Side-chain replacements in a minibinder for a methyltransferase family protein

The target is a protein-L-isoaspartate O-methyltransferase family protein from Rhizobiaceae.

Target sequence: MTDLINVGSGDVVLEIGTGSGYQAAVLSPIATKVYSIEIIPDLGKRAAARLAEFRFDNVEVKVGDGYHGWPAHAPFDGIVVTAAASHIPPPLIEQLAKGGRMVVPVGGPFGTQVEKRGDGSITTRQLLPVSFVPLRGGRTR

Starting binder sequence: RLSAEEVLEEFIEENGVEYYSLDDDDVFKLIKRLFKSGFSYSEIAEFMQSLMEENGRPFYFFIKV

Predicted structure:
Amino acid sequence: MTDLINVGSGDVVLEIGTGSGYQAAVLSPIATKVYSIEIIPDLGKRAAARLAEFRFDNVEVKVGDGYHGWPAHAPFDGIVVTAAASHIPPPLIEQLAKGGRMVVPVGGPFGTQVEKRGDGSITTRQLLPVSFVPLRGGRTR
Amino acid sequence: RLSAEEVLEEFIEENGVEYYSLDDDDVFKLIKRLFKSGFSYSEIAEFMQSLMEENGRPFYFFIKV
């Protein structure tokens, strides 16, 4: 099974939409560093406190507008947009490292993957569900 | 190895929590437990998405094709 953004132990990841911190917590063990942005101040502060309390120590949360990314720490090897989005933000594409991948909830029920190639060109593809029907397949036996 | 559902059942029993009343701290502890049990990112994301939906707290994890 391939990773959503193909993140490994050497990778730096940006998350847009920290929320309660659940996605960041899942990314933390597989990435070198996770930067996460939350636009709702109280939500971002609570998520940051919880991530620290449970020792997800490689996660840094910022309260702010994620549309423009986090240029000070760019480029990112992976970008995950977990907040609602109407389109793929151009600043996030710019901040995506060559060879990096971004997933954004645009263009279908499972979102869109963006990949930046080594020459800087962009490819996009619509994501499809992984084995949702087979998760229910046990009933046919 | 225990399935993710079996890990959840043990977690519930050990921590004295209820299946439909997991708070944010419980969710974080469960995520750590699943990683310690050897589950991959994709497996954890998929399981947690289903769990959060069942708890009336839908959370979207991206799943790669």

All structures and effects on binding here are computed, not measured.

1. With the starting binder as the reference, what does F62Y in its C-terminal tail do? Prediction: The replacement is expected to be harmless. The ring keeps target Val80 and Val103 but leaves Leu4, and the binder shifts, its Tyr60 losing target Phe110. The added hydroxyl finds no partner, and the reference stands.

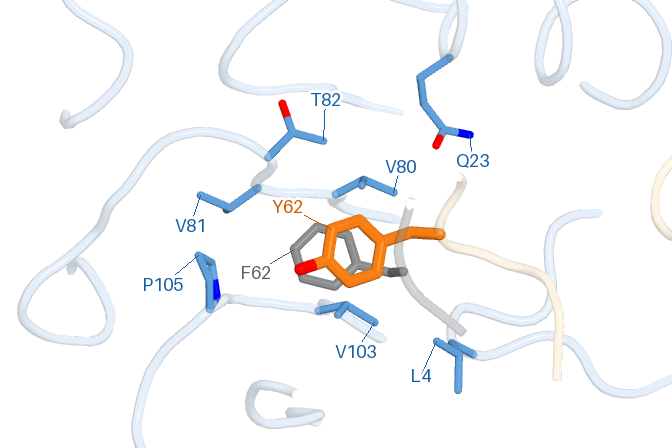
F62Y beside target Leu4, Val80 and Val103, with the old side chain gray, the new one orange and target residues blue. Dashes in these pictures mark polar contacts in a single prediction; some don't hold up in repeat predictions, and the text doesn't count them.

2. What follows from D24Y and I31K in binder helix 2, with F61T in the tail? Prediction: Together they are expected to hurt, and the binder cannot be placed reliably. In the reference, Asp24 forms a salt bridge with target Arg50, Ile31 meets target Ala25 and Val26, and Phe61 meets target Gln23 and Val26. Losing the charge pair or either nonpolar side chain could be responsible.

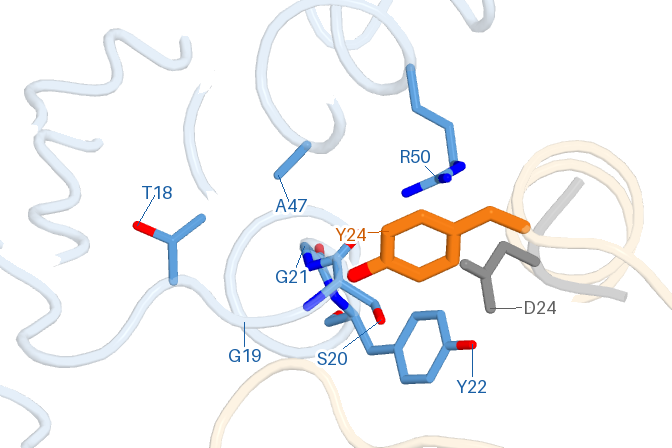
D24Y near target Ser20, Tyr22 and Arg50.

3. How do Y41V and Q49V in helix 3 fare with V65M at the binder's tip? Prediction: Predicted affinity holds level, so none is kept. The pose shifts, and the smaller Val41 retains target Ile30 but loses Val26 and Leu27. Binder Val49 newly reaches target Phe132, perhaps compensating, while Met65 only grazes the target.

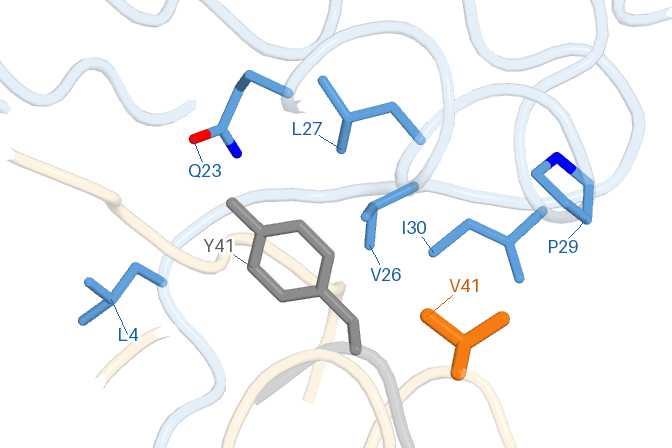
Y41V near target Val26, Leu27 and Ile30.

4. What is the effect of F28T in helix 2? Prediction: It is predicted to destabilize the complex, leaving the pose uncertain. Binder Phe28 fills a largely nonpolar patch that includes target Tyr22, Ala25, Leu51, Phe54 and Phe56. A small side chain bearing a hydroxyl probably suits these surroundings poorly.

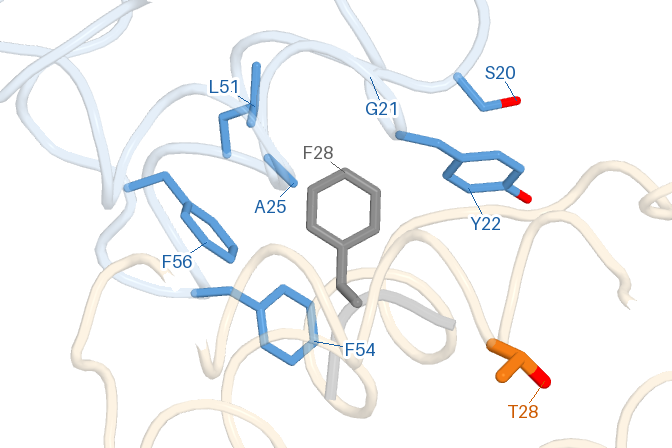
F28T among target Tyr22, Ala25, Leu51, Phe54 and Phe56.

5. What does F62S in the tail do? Prediction: It is predicted to be harmless, and the reference is unchanged. Serine gives up the ring's contacts with target Leu4, Val80 and Val103, and the binder shifts. The ring appears dispensable in this design.

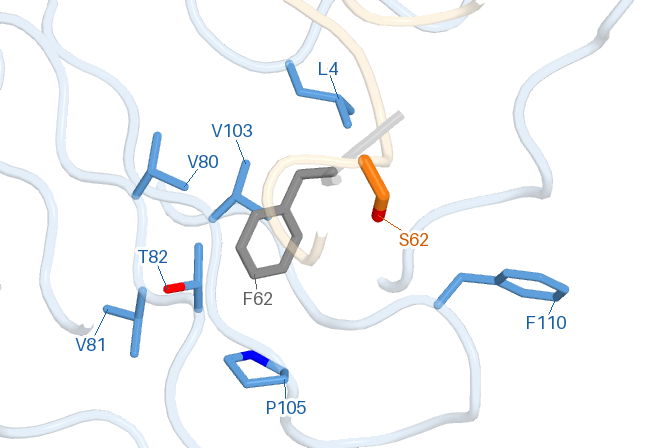
F62S near target Leu4, Val80 and Val103.

6. How does the charge reversal K32E in helix 2 fare? Prediction: Predicted affinity falls, and no dependable pose emerges. Binder Lys32 lies against target Phe56 and hydrogen-bonds to the backbone of Phe54. Glutamate cannot donate a hydrogen bond to a backbone carbonyl, which may explain the loss.

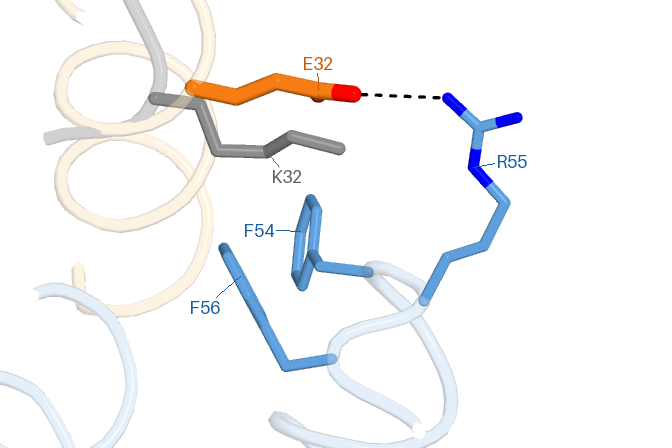
K32E beside target Phe54, Arg55 and Phe56.

7. What comes of V27I and K32R in helix 2, with I63Y in the tail? Prediction: The set is expected to help and becomes the reference. Binder Ile27 and Tyr63 keep their predecessors' partners, target Tyr22 and Val130. Binder Arg32 remains a donor, now to the backbone of target Arg55, and the backbone of binder Phe62 gains a hydrogen bond to target Gln23. No single replacement can be credited.

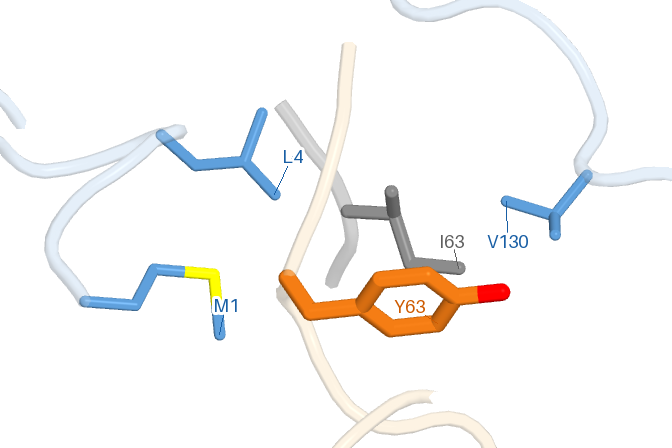
I63Y near target Met1, Leu4 and Val130.

8. What does V65L at the binder's tip do? Prediction: It is predicted to boost binding and is carried forward. Valine touches target Leu4 and Leu127, whereas leucine rests on Leu4 and Ile5. The longer nonpolar side chain may fit the target's N-terminal segment more snugly.

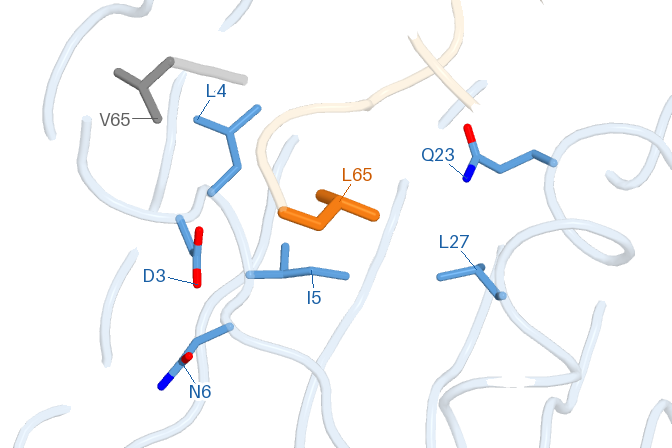
V65L near target Leu4, Ile5 and Leu27.

9. What about Y19K, in the loop before helix 2? Prediction: Predicted affinity barely moves, and the reference stays. The binder's tyrosine lies against target Arg141, while lysine finds no lasting partner, so that contact seems to contribute little.

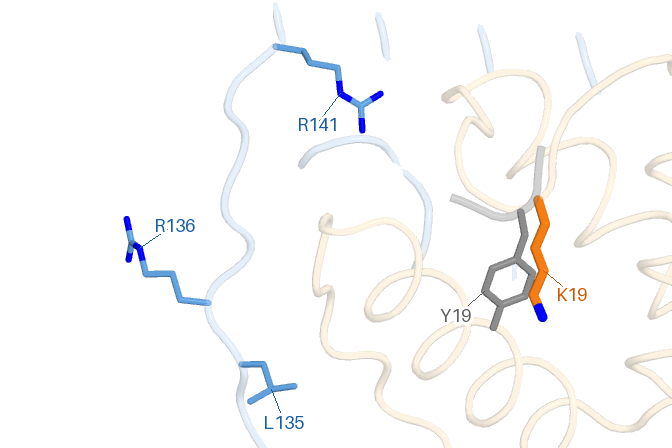
Y19K near target Leu135, Arg136 and Arg141.

10. How do F35I in helix 2, Y41S in helix 3 and F62S in the tail fare together? Prediction: They are predicted to diminish binding. In a shifted pose, binder Ile35 trades target Val26 for Phe56, Ser41 loses target Gln23 and Leu27 while bonding to the Val26 backbone, and Ser62 loses contact. F62S alone was tolerated earlier, but removing all these rings may leave too little nonpolar surface covered.

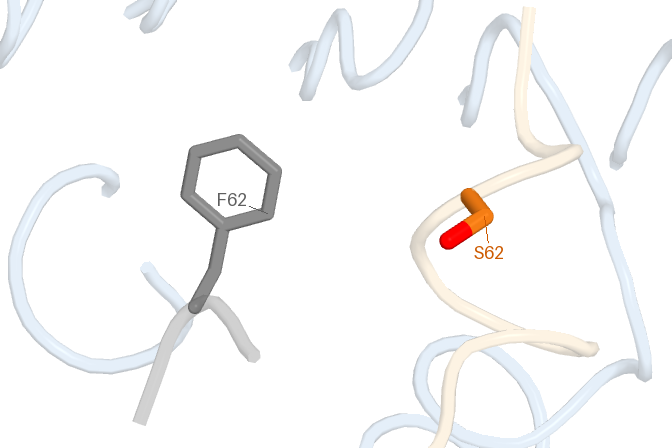
F62S, with no target residue close enough to be drawn.

11. What happens with F35D in helix 2, plus F61L and Y63F in the tail? Prediction: The combination is expected to hurt. Binder Asp35 keeps target Pro29 but loses Val26. Binder Leu61 leaves target Tyr22 and Val26 for Gln23, where Phe63 also moves from target Val130. Poorer coverage of Val26 is a plausible cause, though no replacement is isolated.

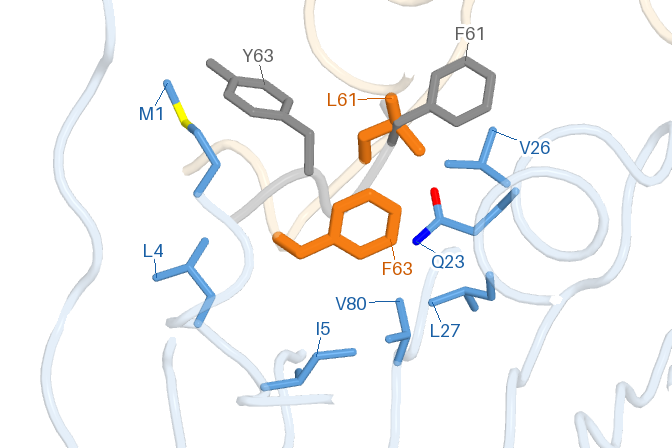
Y63F and F61L near target Leu4, Gln23 and Val26.

12. What results from R32F in helix 2, with F61K and Y63W in the tail? Prediction: Predicted affinity falls sharply, and the binder's placement becomes doubtful. Phenylalanine cannot make binder Arg32's hydrogen bond to the target backbone, and lysine brings charge where a ring met target Tyr22 and Val26. Either could matter, as could tryptophan's bulk.

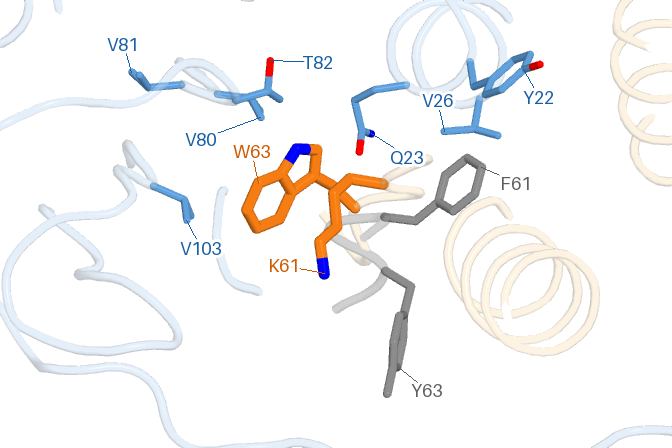
Y63W and F61K near target Tyr22, Gln23, Val26 and Val80.

13. What does F61E do alone? Prediction: It is predicted to be very harmful, with no trustworthy pose. A carboxylate replaces the binder ring that covers target Tyr22 and Val26. This patch probably needs a large nonpolar partner, consistent with the setbacks involving threonine, leucine and lysine here.

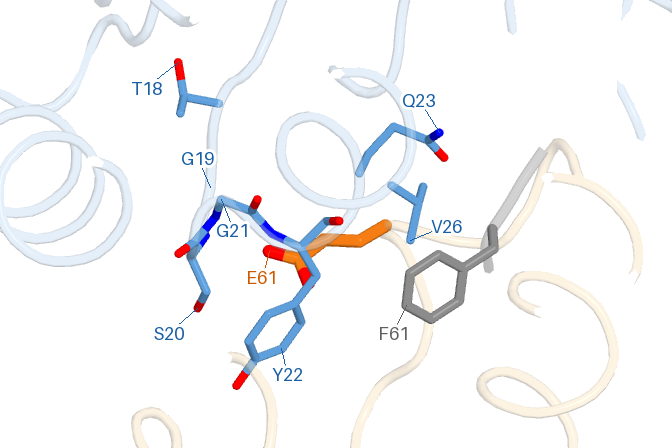
F61E beside target Tyr22, Gln23 and Val26.

14. How does F28V in helix 2 fare with Y41T and S50R in helix 3? Prediction: Predicted affinity rises greatly, making this the reference. Binder Val28 reaches less of the target than phenylalanine but retains Tyr22, Arg50, Phe54 and Phe56 and, unlike the threonine tried there, has no hydroxyl. Binder Thr41 keeps only target Ile30. Serine at binder position 50 touched just target Leu135; arginine adds Phe132 and a hydrogen bond to the Val133 backbone. Binder Asp24 also gains a bond to target Ser20. The arginine's reach may matter, but the credit belongs to the set.

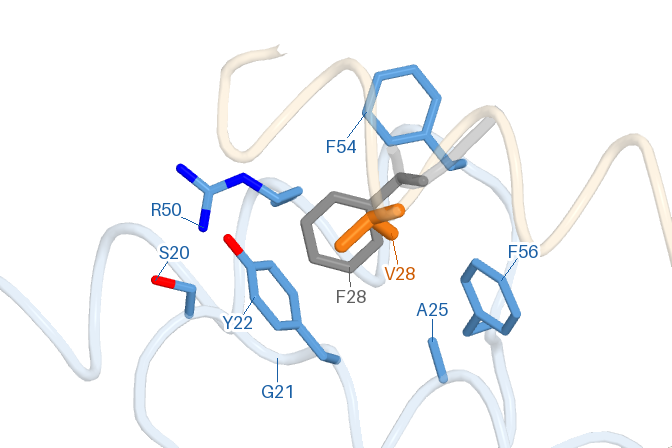
F28V among target Tyr22, Arg50, Phe54 and Phe56.

15. What does the charge reversal K36D in helix 2 do? Prediction: It is predicted to stabilize the complex and is kept. The lysine has no steady partner, whereas aspartate forms a salt bridge with target Arg55. This attraction apparently outweighs any repulsion from binder Arg32, now also near Arg55.

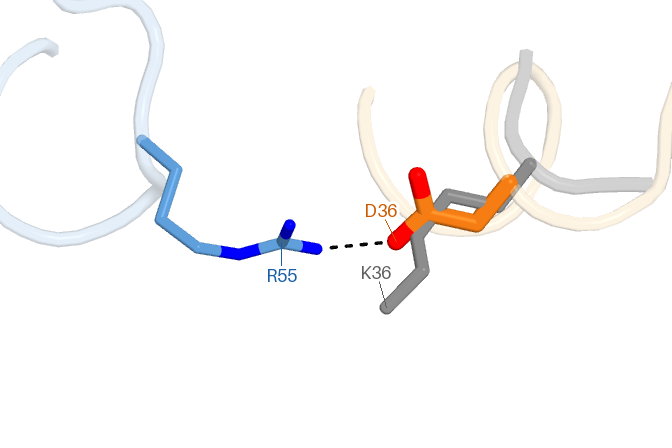
K36D beside target Arg55.

16. What is the effect of F62R in the tail? Prediction: It is expected to hurt badly. Arginine abandons target Val80 and Val103, and the backbone bond to Gln23 disappears. The binder shifts, its Asp24 losing hydrogen bonds to target Ser20 and Tyr22. Since serine and tyrosine were tolerated earlier, the added charge may matter more than the missing ring.

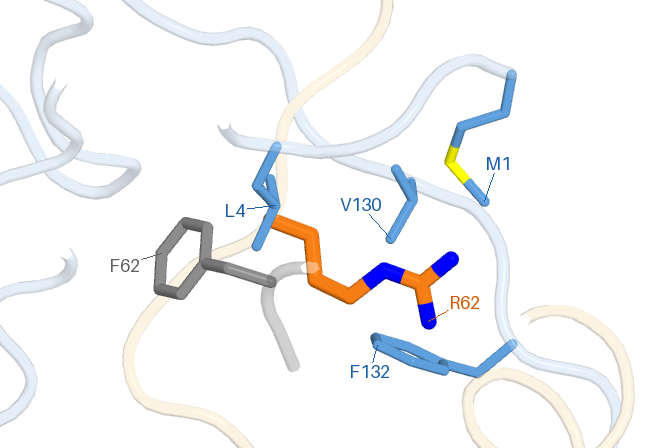
F62R near target Met1, Leu4, Val130 and Phe132.

17. What if F62R comes with K29R and F35V in helix 2? Prediction: Together they are predicted to diminish binding severely. Binder Arg29 keeps target Phe54, but Val35 loses target Val26. Binder Arg62 forms a salt bridge with target Asp3 and backbone bonds with Ile5 and Val7, yet in the shifted pose binder Asp24 loses its bond to target Tyr22. New tail contacts seem not to repay that disturbance.

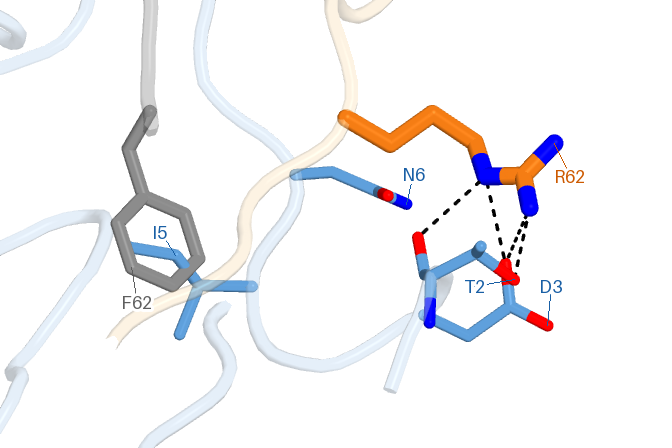
F62R near target Asp3, Ile5 and Asn6.

18. How does Y60N in the tail fare? Prediction: Little change in binding is expected, and the reference stands. Asparagine gives up the ring's contact with target Phe110 and merely brushes Gln23, suggesting that the aromatic pairing adds little.

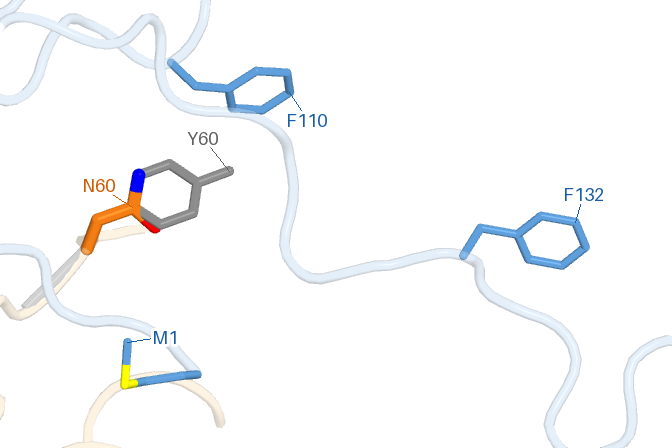
Y60N near target Met1, Phe110 and Phe132.

19. What does the shortening E53D in helix 3 do? Prediction: Predicted affinity falls steeply. Both side chains only graze target Phe132, so local contacts do not explain the result. Elsewhere, binder Asp24 loses its hydrogen bonds to target Ser20 and Tyr22. Aspartate's lower helix propensity might contribute.

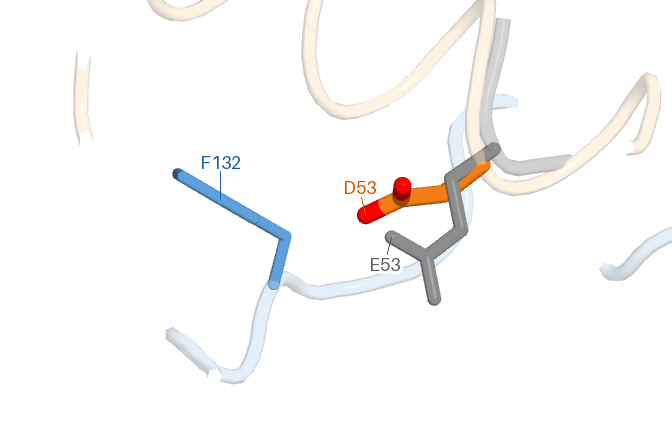
E53D near target Phe132.

The best design comes from trial 15 and carries V27I, F28V, K32R, K36D, Y41T, S50R, I63Y and V65L. Its modelled interface is confident, and its predicted affinity is far above that of the starting binder.

Final binder sequence: RLSAEEVLEEFIEENGVEYYSLDDDDIVKLIRRLFDSGFSTSEIAEFMQRLMEENGRPFYFFYKL

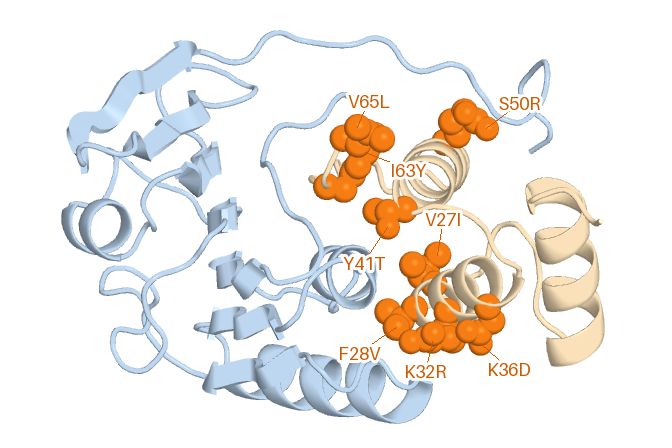
The final complex, with the target pale blue, the binder pale orange and side chains that differ from the start as orange spheres.

The predictions favor a binder that covers the target's Tyr22, Val26, Phe54 and Phe56 with nonpolar side chains: phenylalanine at binder position 61 and, with less direct evidence, Ile27, Val28, Ile31 and Phe35. Around this core they favor binder Asp24 bonding to target Ser20 and Tyr22, a long positive donor at binder position 32 facing the target backbone, and binder Asp36 paired with target Arg55. Binder Leu65 is predicted to help, and binder Arg50, reaching target Val133 and Leu135, belongs to the most helpful set.

Binder positions 19 and 60 appear tolerant. The predictions argue against charge at binder position 61, arginine at 62, glutamate at 32, threonine at 28 and aspartate at 53.